# Nanobody variants against a Cryobacterium glaciale DUF2188 protein

Target, a DUF2188 domain-containing protein from Cryobacterium glaciale: MATGDISTYNEDGTWKSAVEGSSRAAHVGGTKAEQQAIGKDLAKGRRVEHTVRNLNGQIAQKNSYGNDAYPPAG

Starting nanobody, numbered sequentially along the chain: DVQLVESGGGLVQAGGSLGLSCAASGTLYNIEIMGWYRQAPGKQREMVATSTSSGNIFYADSAKGRFTISRDNAKNTVYLQMNSLKPEDTAVYYCNYLDLNRYGEFETYWGQGTQVTVSS

This is the structural model for those sequences.
């Protein structure tokens, strides 16, 4: 399990983004689209994966912002 | 070490306006989120407005069209302009910062809150 990845999910009708493995959300509120965008920003800042989950908990979207695999070739 | 202090709250008549500000003291490294929440008596704290470091801005449905969030990154300060206030906006308003510290970890800070009371 990669500590530091960001998950955006719905808990009891509320959209949240959290660091996976944390018991506390990093950010809470808004619509799915709004919280997904917030979670994306957090994942980019940490250079980790961002997983967006549907209401049933299944992965709807997964994006990596981790490493630019290599510096641009120039 | 980091302390957030809200100001600008008060009593205002319905239809009026208030401007809130939140200033940070202490060392912050890369503030990913500056935002405003509110909590009315007997209710859970709810998001009102959020500004991200990439420039995205989000409002709760109850605030859209009436509230405007803005930020001054040089001063680590966030603002909330509240127009067309309604009695339902009565709450303690909290600012909230999410900072990415020098160790690459998120740290969350909350202010102590400022009371906004909207009379009918």
């Amino acid at each position: 399990m990669a500590t530091g990845d960001i998950s955006t999910y719905n808990e009891d009708g509320t959209w949240k983004s959290a660091v996976e493995g944390s018991s506390r959300a990093a950010h809470v509120g808004g619509t799915k689209a709004e919280q997904q965008a917030i979670g994306k920003d957090l994942a980019k800042g940490r250079r980790v994966e961002h997983t967006v989950r549907n209401l049933n908990g299944q992965i709807a979207q997964k994006n990596s912002y981790g490493n630019d695999a290599y510096p641009p070739a120039g | 070490d980091v302390q957030l202090v809200e100001s600008g709250g008060g009593l205002v008549q319905a239809g009026g306006s208030l401007g809130l500000s939140c200033a940070a003291s202490g060392t912050l490294y890369n503030i990913e989120i500056m935002g405003w929440y509110r909590q009315a008596p007997g209710k859970q704290r709810e998001m009102v407005a959020t500004s991200t470091s990439s420039g995205n801005i989000f409002y709760a449905d109850s605030a859209k069209g009436r509230f405007t969030i803005s930020r001054d990154n040089a001063k680590n300060t966030v603002y909330l302009q509240m127009n067309s206030l309604k009695p339902e906006d009565t709450a303690v308003y909290y600012c909230n910062y999410l900072d990415l510290n020098r160790y690459g970890e998120f740290e969350t800070y909350w202010g102590q809150g400022t009371q906004v009371t909207v009379s009918s």

All structures and binding effects here are computed predictions, with no experimental measurements behind them.

## CDR1 and CDR2

The first variant changes the nanobody's Glu32 to Ile, Ile33 to Val and Thr52 to Gly. Glu32 grazes the target's Asp41, Leu42 and Gly45, Ile33 rests on His27 and Leu42, and Thr52 hydrogen-bonds to Asp41. Versus the starting design, this variant is probably the stronger binder, and it becomes the parent.

Ile32 packs against Asp41 and Leu42, and Val33 against His27 and Ile38. The backbones of binder Ser53 and Ser54 now hydrogen-bond to Asp41, while framework Tyr37 loses its bonds to target His27 and Val28. Removing an acid near Asp41 and letting CDR2 sit closer may both help, but no single replacement can take the credit.

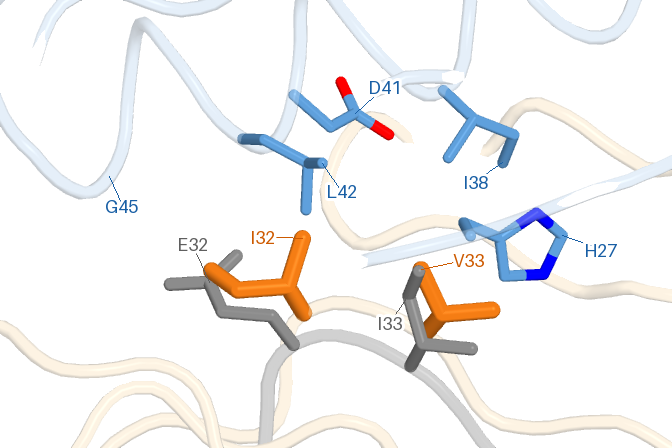
Glu32 to Ile and Ile33 to Val near target His27, Ile38, Asp41 and Leu42, with old side chains gray, new ones orange and target residues blue. Here and below, any dashes link polar atoms that lie close in one sampled model; the description keeps to bonds found in a majority of the models.

Next is Ser54 to Lys in CDR2, where the serine bonds to target Asp41 through both backbone and side chain. Predicted binding worsens sharply, and no reliable pose emerges. Lysine might seem a natural partner for Asp41, but it is long, and the target's nearby Lys40 and Lys44 may repel it.

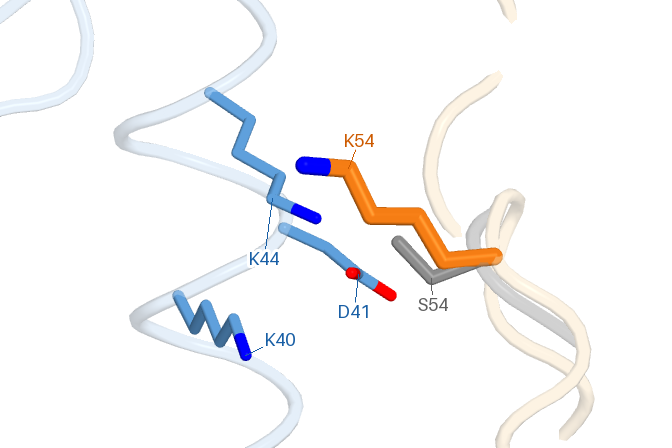
Ser54 to Lys, overlaid on the parent's pose, with target Lys40, Asp41 and Lys44.

Ile57 to Thr alters a CDR2 residue with no lasting target contact. The computed call is favorable, and this becomes the parent. Threonine makes no lasting contact either, so the interface contacts don't explain the gain.

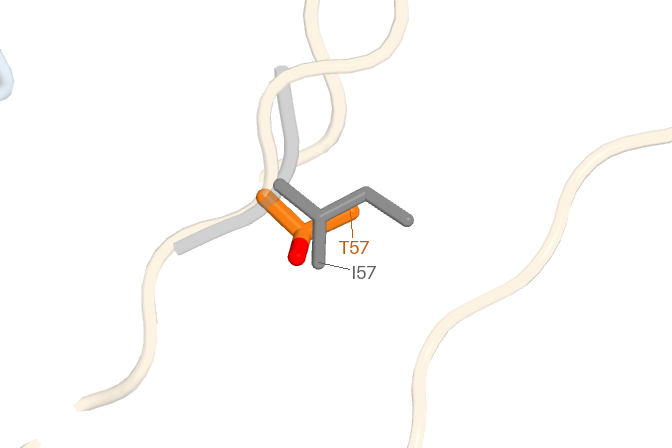
Ile57 to Thr, with no target residue close enough to draw.

## CDR3 and its neighbors across the interface

Ser54 to Thr comes with two CDR3 replacements, Leu98 to Asn and Tyr103 to Arg. Ser54 holds target Asp41, Leu98 sits against Ala26, and Tyr103 has no regular partner. The predicted consequence is greatly weakened binding.

The pose shifts. Asn98 bonds to the Ala26 backbone and meets Leu42, but Thr54 only brushes Lys44, and positions 53 and 54 both let go of Asp41. Losing that grip plausibly outweighs the new contacts.

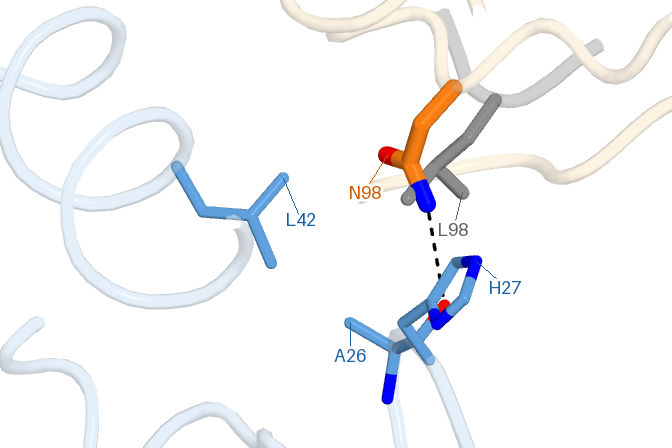
Leu98 to Asn with target Ala26, His27 and Leu42.

Leu100 to Lys replaces a CDR3 side chain lying against target Gly45 and Arg46. This variant shows much reduced binding in the model, with no dependable pose. It likely trades useful nonpolar packing for a positive charge beside an arginine.

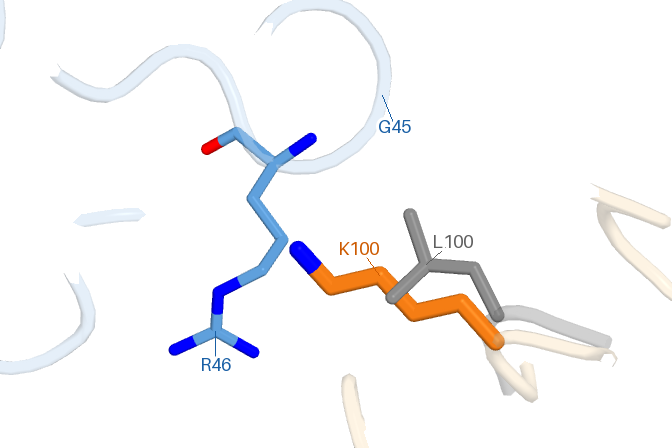
Leu100 to Lys, overlaid on the parent's pose, with target Gly45 and Arg46.

Consider Val33 to His, Thr50 to His and Gly52 to Leu together. Val33 packs against target His27 and Ile38, Thr50 skims the same pair, and Gly52 skims Ile38 and Asp41. Expected affinity falls far below the parent's, and the complex cannot be placed with confidence. Three larger side chains probably overcrowd the area around Ile38.

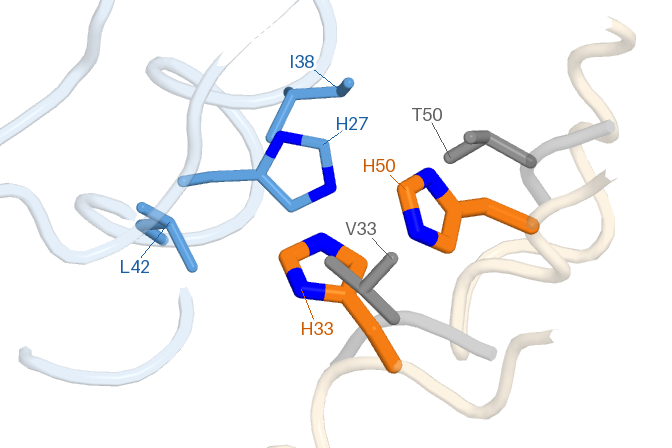
Val33 to His and Thr50 to His with target His27, Ile38 and Leu42.

Leu98 to Ser and Tyr103 to Phe change the residue on target Ala26 and one without a stable contact. Versus the parent, this is probably a far weaker binder, and its pose is unresolved. Losing leucine's nonpolar bulk is the likelier cause, though the two replacements are not tested separately.

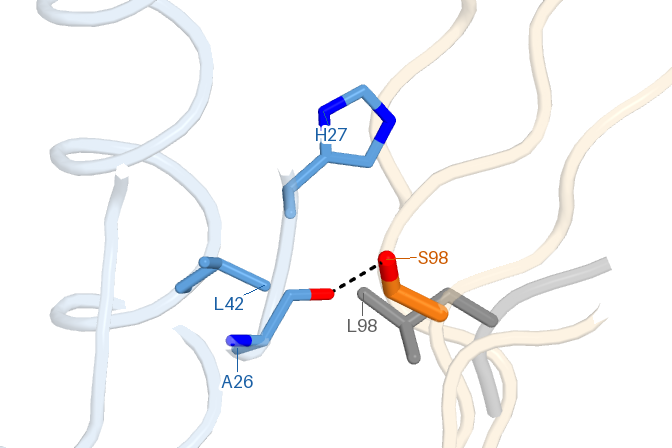
Leu98 to Ser with target Ala26, His27 and Leu42.

## Along the target helix

In CDR2, Thr50 to Ser is paired with Asn56 to Tyr. Thr50 lightly touches target His27 and Ile38, and Asn56 lies against Ala37. Modelled binding worsens. Ser50 retains only the light His27 contact, and Tyr56 finds nothing beyond Ala37. The missing threonine methyl or the bulky ring could be responsible.

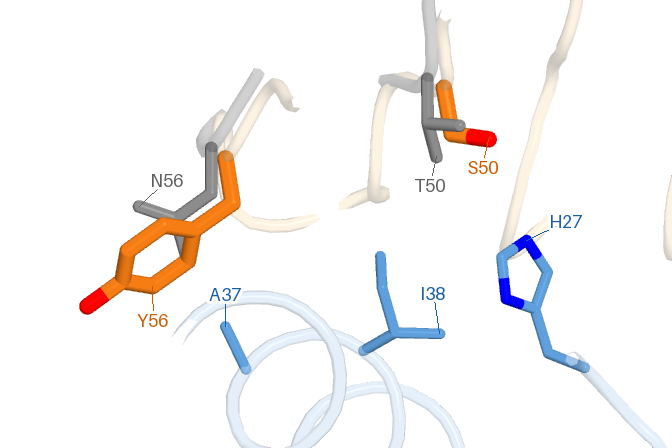
Thr50 to Ser and Asn56 to Tyr with target His27, Ala37 and Ile38.

Gly52 to Asp adds a side chain where the binder just grazes target Ile38 and Asp41. The computed call is strongly unfavorable, with no credible pose. A carboxylate here would probably both crowd the helix and repel Asp41.

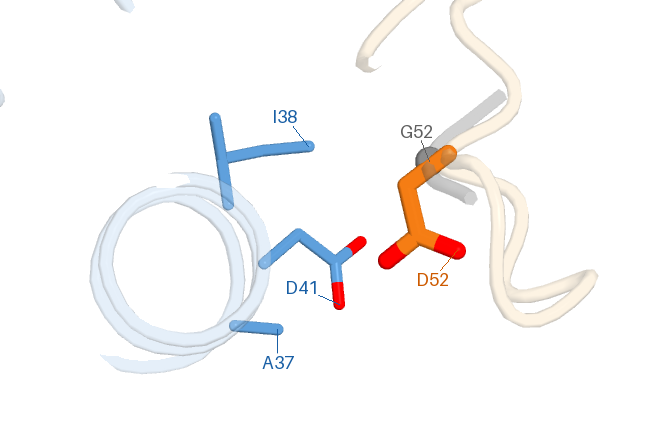
Gly52 to Asp, overlaid on the parent's pose, with target Ala37, Ile38 and Asp41.

The next variant combines Phe58 to Ala and Leu100 to Tyr. Phe58 covers target Glu34 and Ile38, while Leu100 meets Gly45 and Arg46. The expected consequence is much weaker binding. Tyr100 keeps both of leucine's partners, but Ala58 reaches only Glu34. That points to lost cover over Ile38, without clearing the tyrosine.

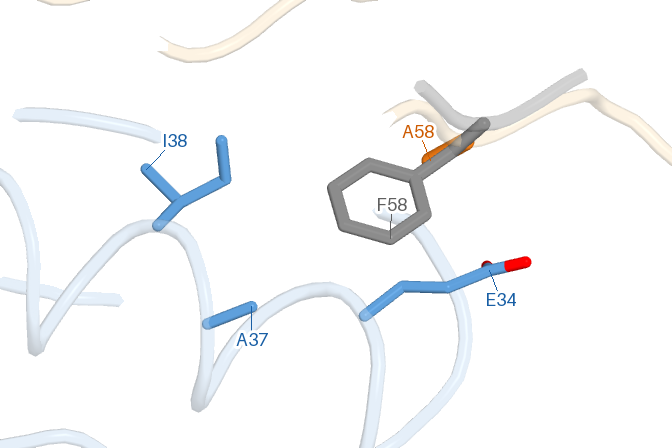
Phe58 to Ala with target Glu34, Ala37 and Ile38.

Asn56 to Ile comes with Thr108 to Pro. Asn56 leans on target Ala37, and Thr108 in CDR3 has no persistent contact. The variant shows improved predicted binding and becomes the parent.

Ile56 still meets Ala37, and Pro108 still has no partner. A compact nonpolar side chain may suit alanine's methyl group, and proline may stiffen CDR3, but the contacts don't distinguish these explanations.

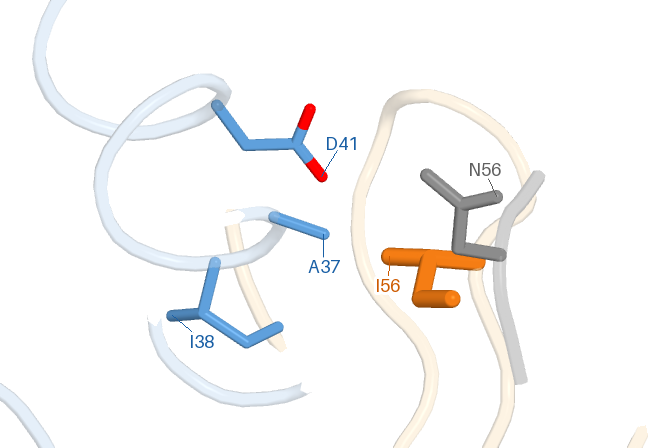
Asn56 to Ile with target Ala37, Ile38 and Asp41.

## Around Asp41, Ile38 and Leu42

Consider Ser54 to Gly, which removes the hydroxyl bonded to target Asp41. Predicted affinity is neither clearly raised nor lowered, so the parent keeps serine. Gly54 retains the backbone bond, and binder Ile56 gains contact with Ile38. The hydroxyl appears dispensable, or at least easily compensated for.

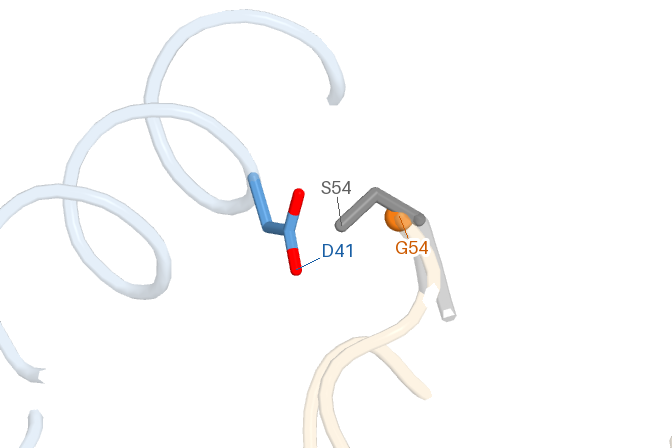
Ser54 to Gly with target Asp41.

Val33 to Ala trims the CDR1 side chain set against target His27 and Ile38. This is probably a much weaker binder than the parent. Ala33 only brushes His27, and Ser53 loses its backbone bond to Asp41. Binder Met47 and Thr50 gain packing on Gly29 and His27, respectively, but evidently too little. Valine seems to fill a space that helps seat CDR2.

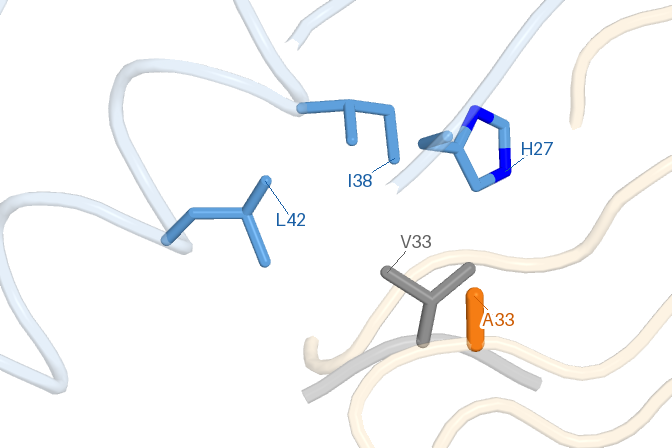
Val33 to Ala with target His27, Ile38 and Leu42.

Ser54 to Asp again changes the serine that bonds to target Asp41. Computed binding worsens. Asp54 forms a salt bridge with Lys44, but its hydrogen bonds to Asp41 are gone and the two acids sit close together. Those costs likely exceed the value of the bridge.

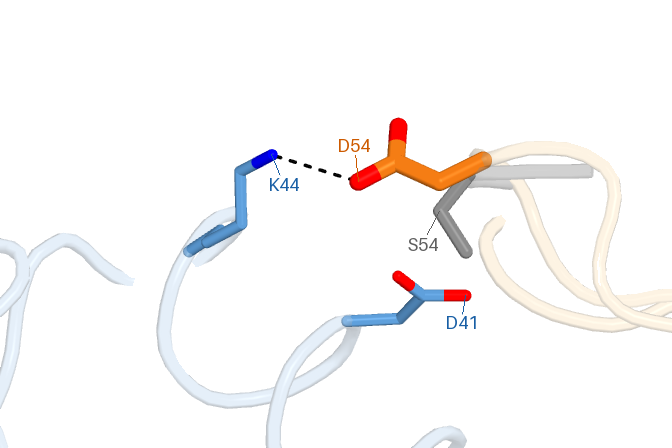
Ser54 to Asp with target Asp41 and Lys44.

Gly52 to Ala and Leu98 to Val alter the glancing contact with target Ile38 and Asp41 and the packing on Ala26. The predicted call is heavily unfavorable.

Ala52 still only skims its neighbors, and the shorter Val98 scarcely reaches Ala26 and Leu42. Binder Thr50 gains a hydrogen bond to His27, but Ser53 and Ser54 lose their backbone bonds to Asp41. Even a methyl at 52 may displace the loop, although the looser fit at 98 could matter too.

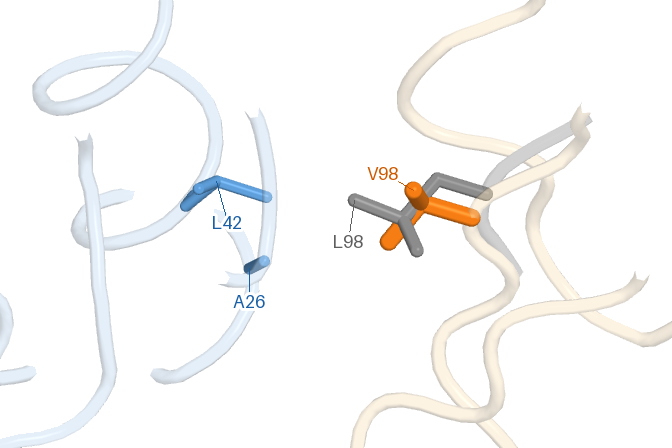
Leu98 to Val with target Ala26 and Leu42.

Ser53 to Leu is combined with Leu100 to Arg. Ser53 bonds to target Asp41 through its backbone, and Leu100 rests on Gly45 and Arg46. The modelled consequence is severely weakened binding, without a trustworthy pose. Arginine probably meets the same repulsion suspected for Lys100, so this says little about Leu53 alone.

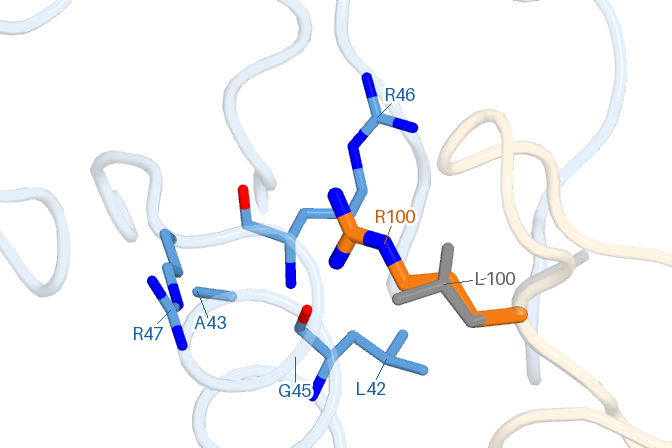
Leu100 to Arg, overlaid on the parent's pose, with target Leu42, Gly45, Arg46 and Arg47.

Val33 to Ala is now paired with Gly52 to Thr, restoring the starting residue at 52. Val33 contacts target His27 and Ile38, and Gly52 lies lightly against Ile38 and Asp41. The variant shows greatly reduced binding in the prediction.

Thr52 packs against Ile38, but Ala33 hardly reaches His27. Binder Ile32 loses its packing on Asp41, and both serine backbone bonds to it disappear. Ala33 is already costly alone, and threonine does not rescue it, perhaps because it holds CDR2 away from the helix.

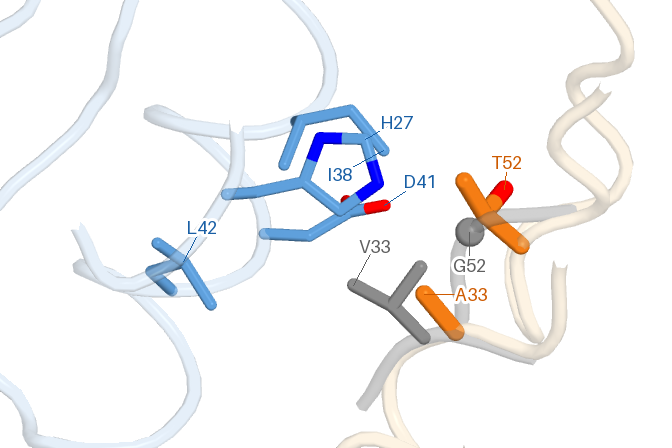
Val33 to Ala and Gly52 to Thr with target His27, Ile38, Asp41 and Leu42.

## What this target wants

The best design overall carries Glu32 to Ile, Ile33 to Val, Thr52 to Gly, Asn56 to Ile, Ile57 to Thr and Thr108 to Pro. It has a confidently modelled interface and is predicted to bind far better than the starting nanobody.

Its sequence: DVQLVESGGGLVQAGGSLGLSCAASGTLYNIIVMGWYRQAPGKQREMVATSGSSGITFYADSAKGRFTISRDNAKNTVYLQMNSLKPEDTAVYYCNYLDLNRYGEFEPYWGQGTQVTVSS

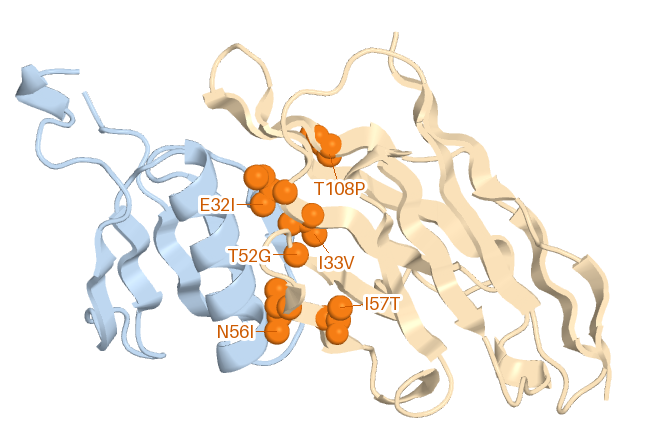
The final complex, with the target pale blue, the binder pale orange and side chains that differ from the start as orange spheres.

The predictions favor nonpolar cover along the target's helix: binder Ile32 on Asp41 and Leu42, Val33 on His27 and Ile38, Ile56 on Ala37, and an aromatic Phe58 over Gly30, Glu34 and Ile38. The polar anchor is target Asp41, held by the backbones of Ser53 and Ser54. It appears best served by glycine at 52 and a small, uncharged serine or glycine at 54.

In CDR3, the predictions favor keeping leucines at 98 and 100, against Ala26 and against Gly45 and Arg46. Gly104 bonds to Arg46 through its backbone, and Phe106 covers Ile6, Val19, Leu42 and Arg46, though neither position is varied here.

They argue against charge at 52 or 54, positive charge at 100, and shrinking Val33 to alanine. With less certainty, since these replacements come in combinations, they also discourage added bulk around 33, 50 and 52, and smaller side chains at 58 or 98.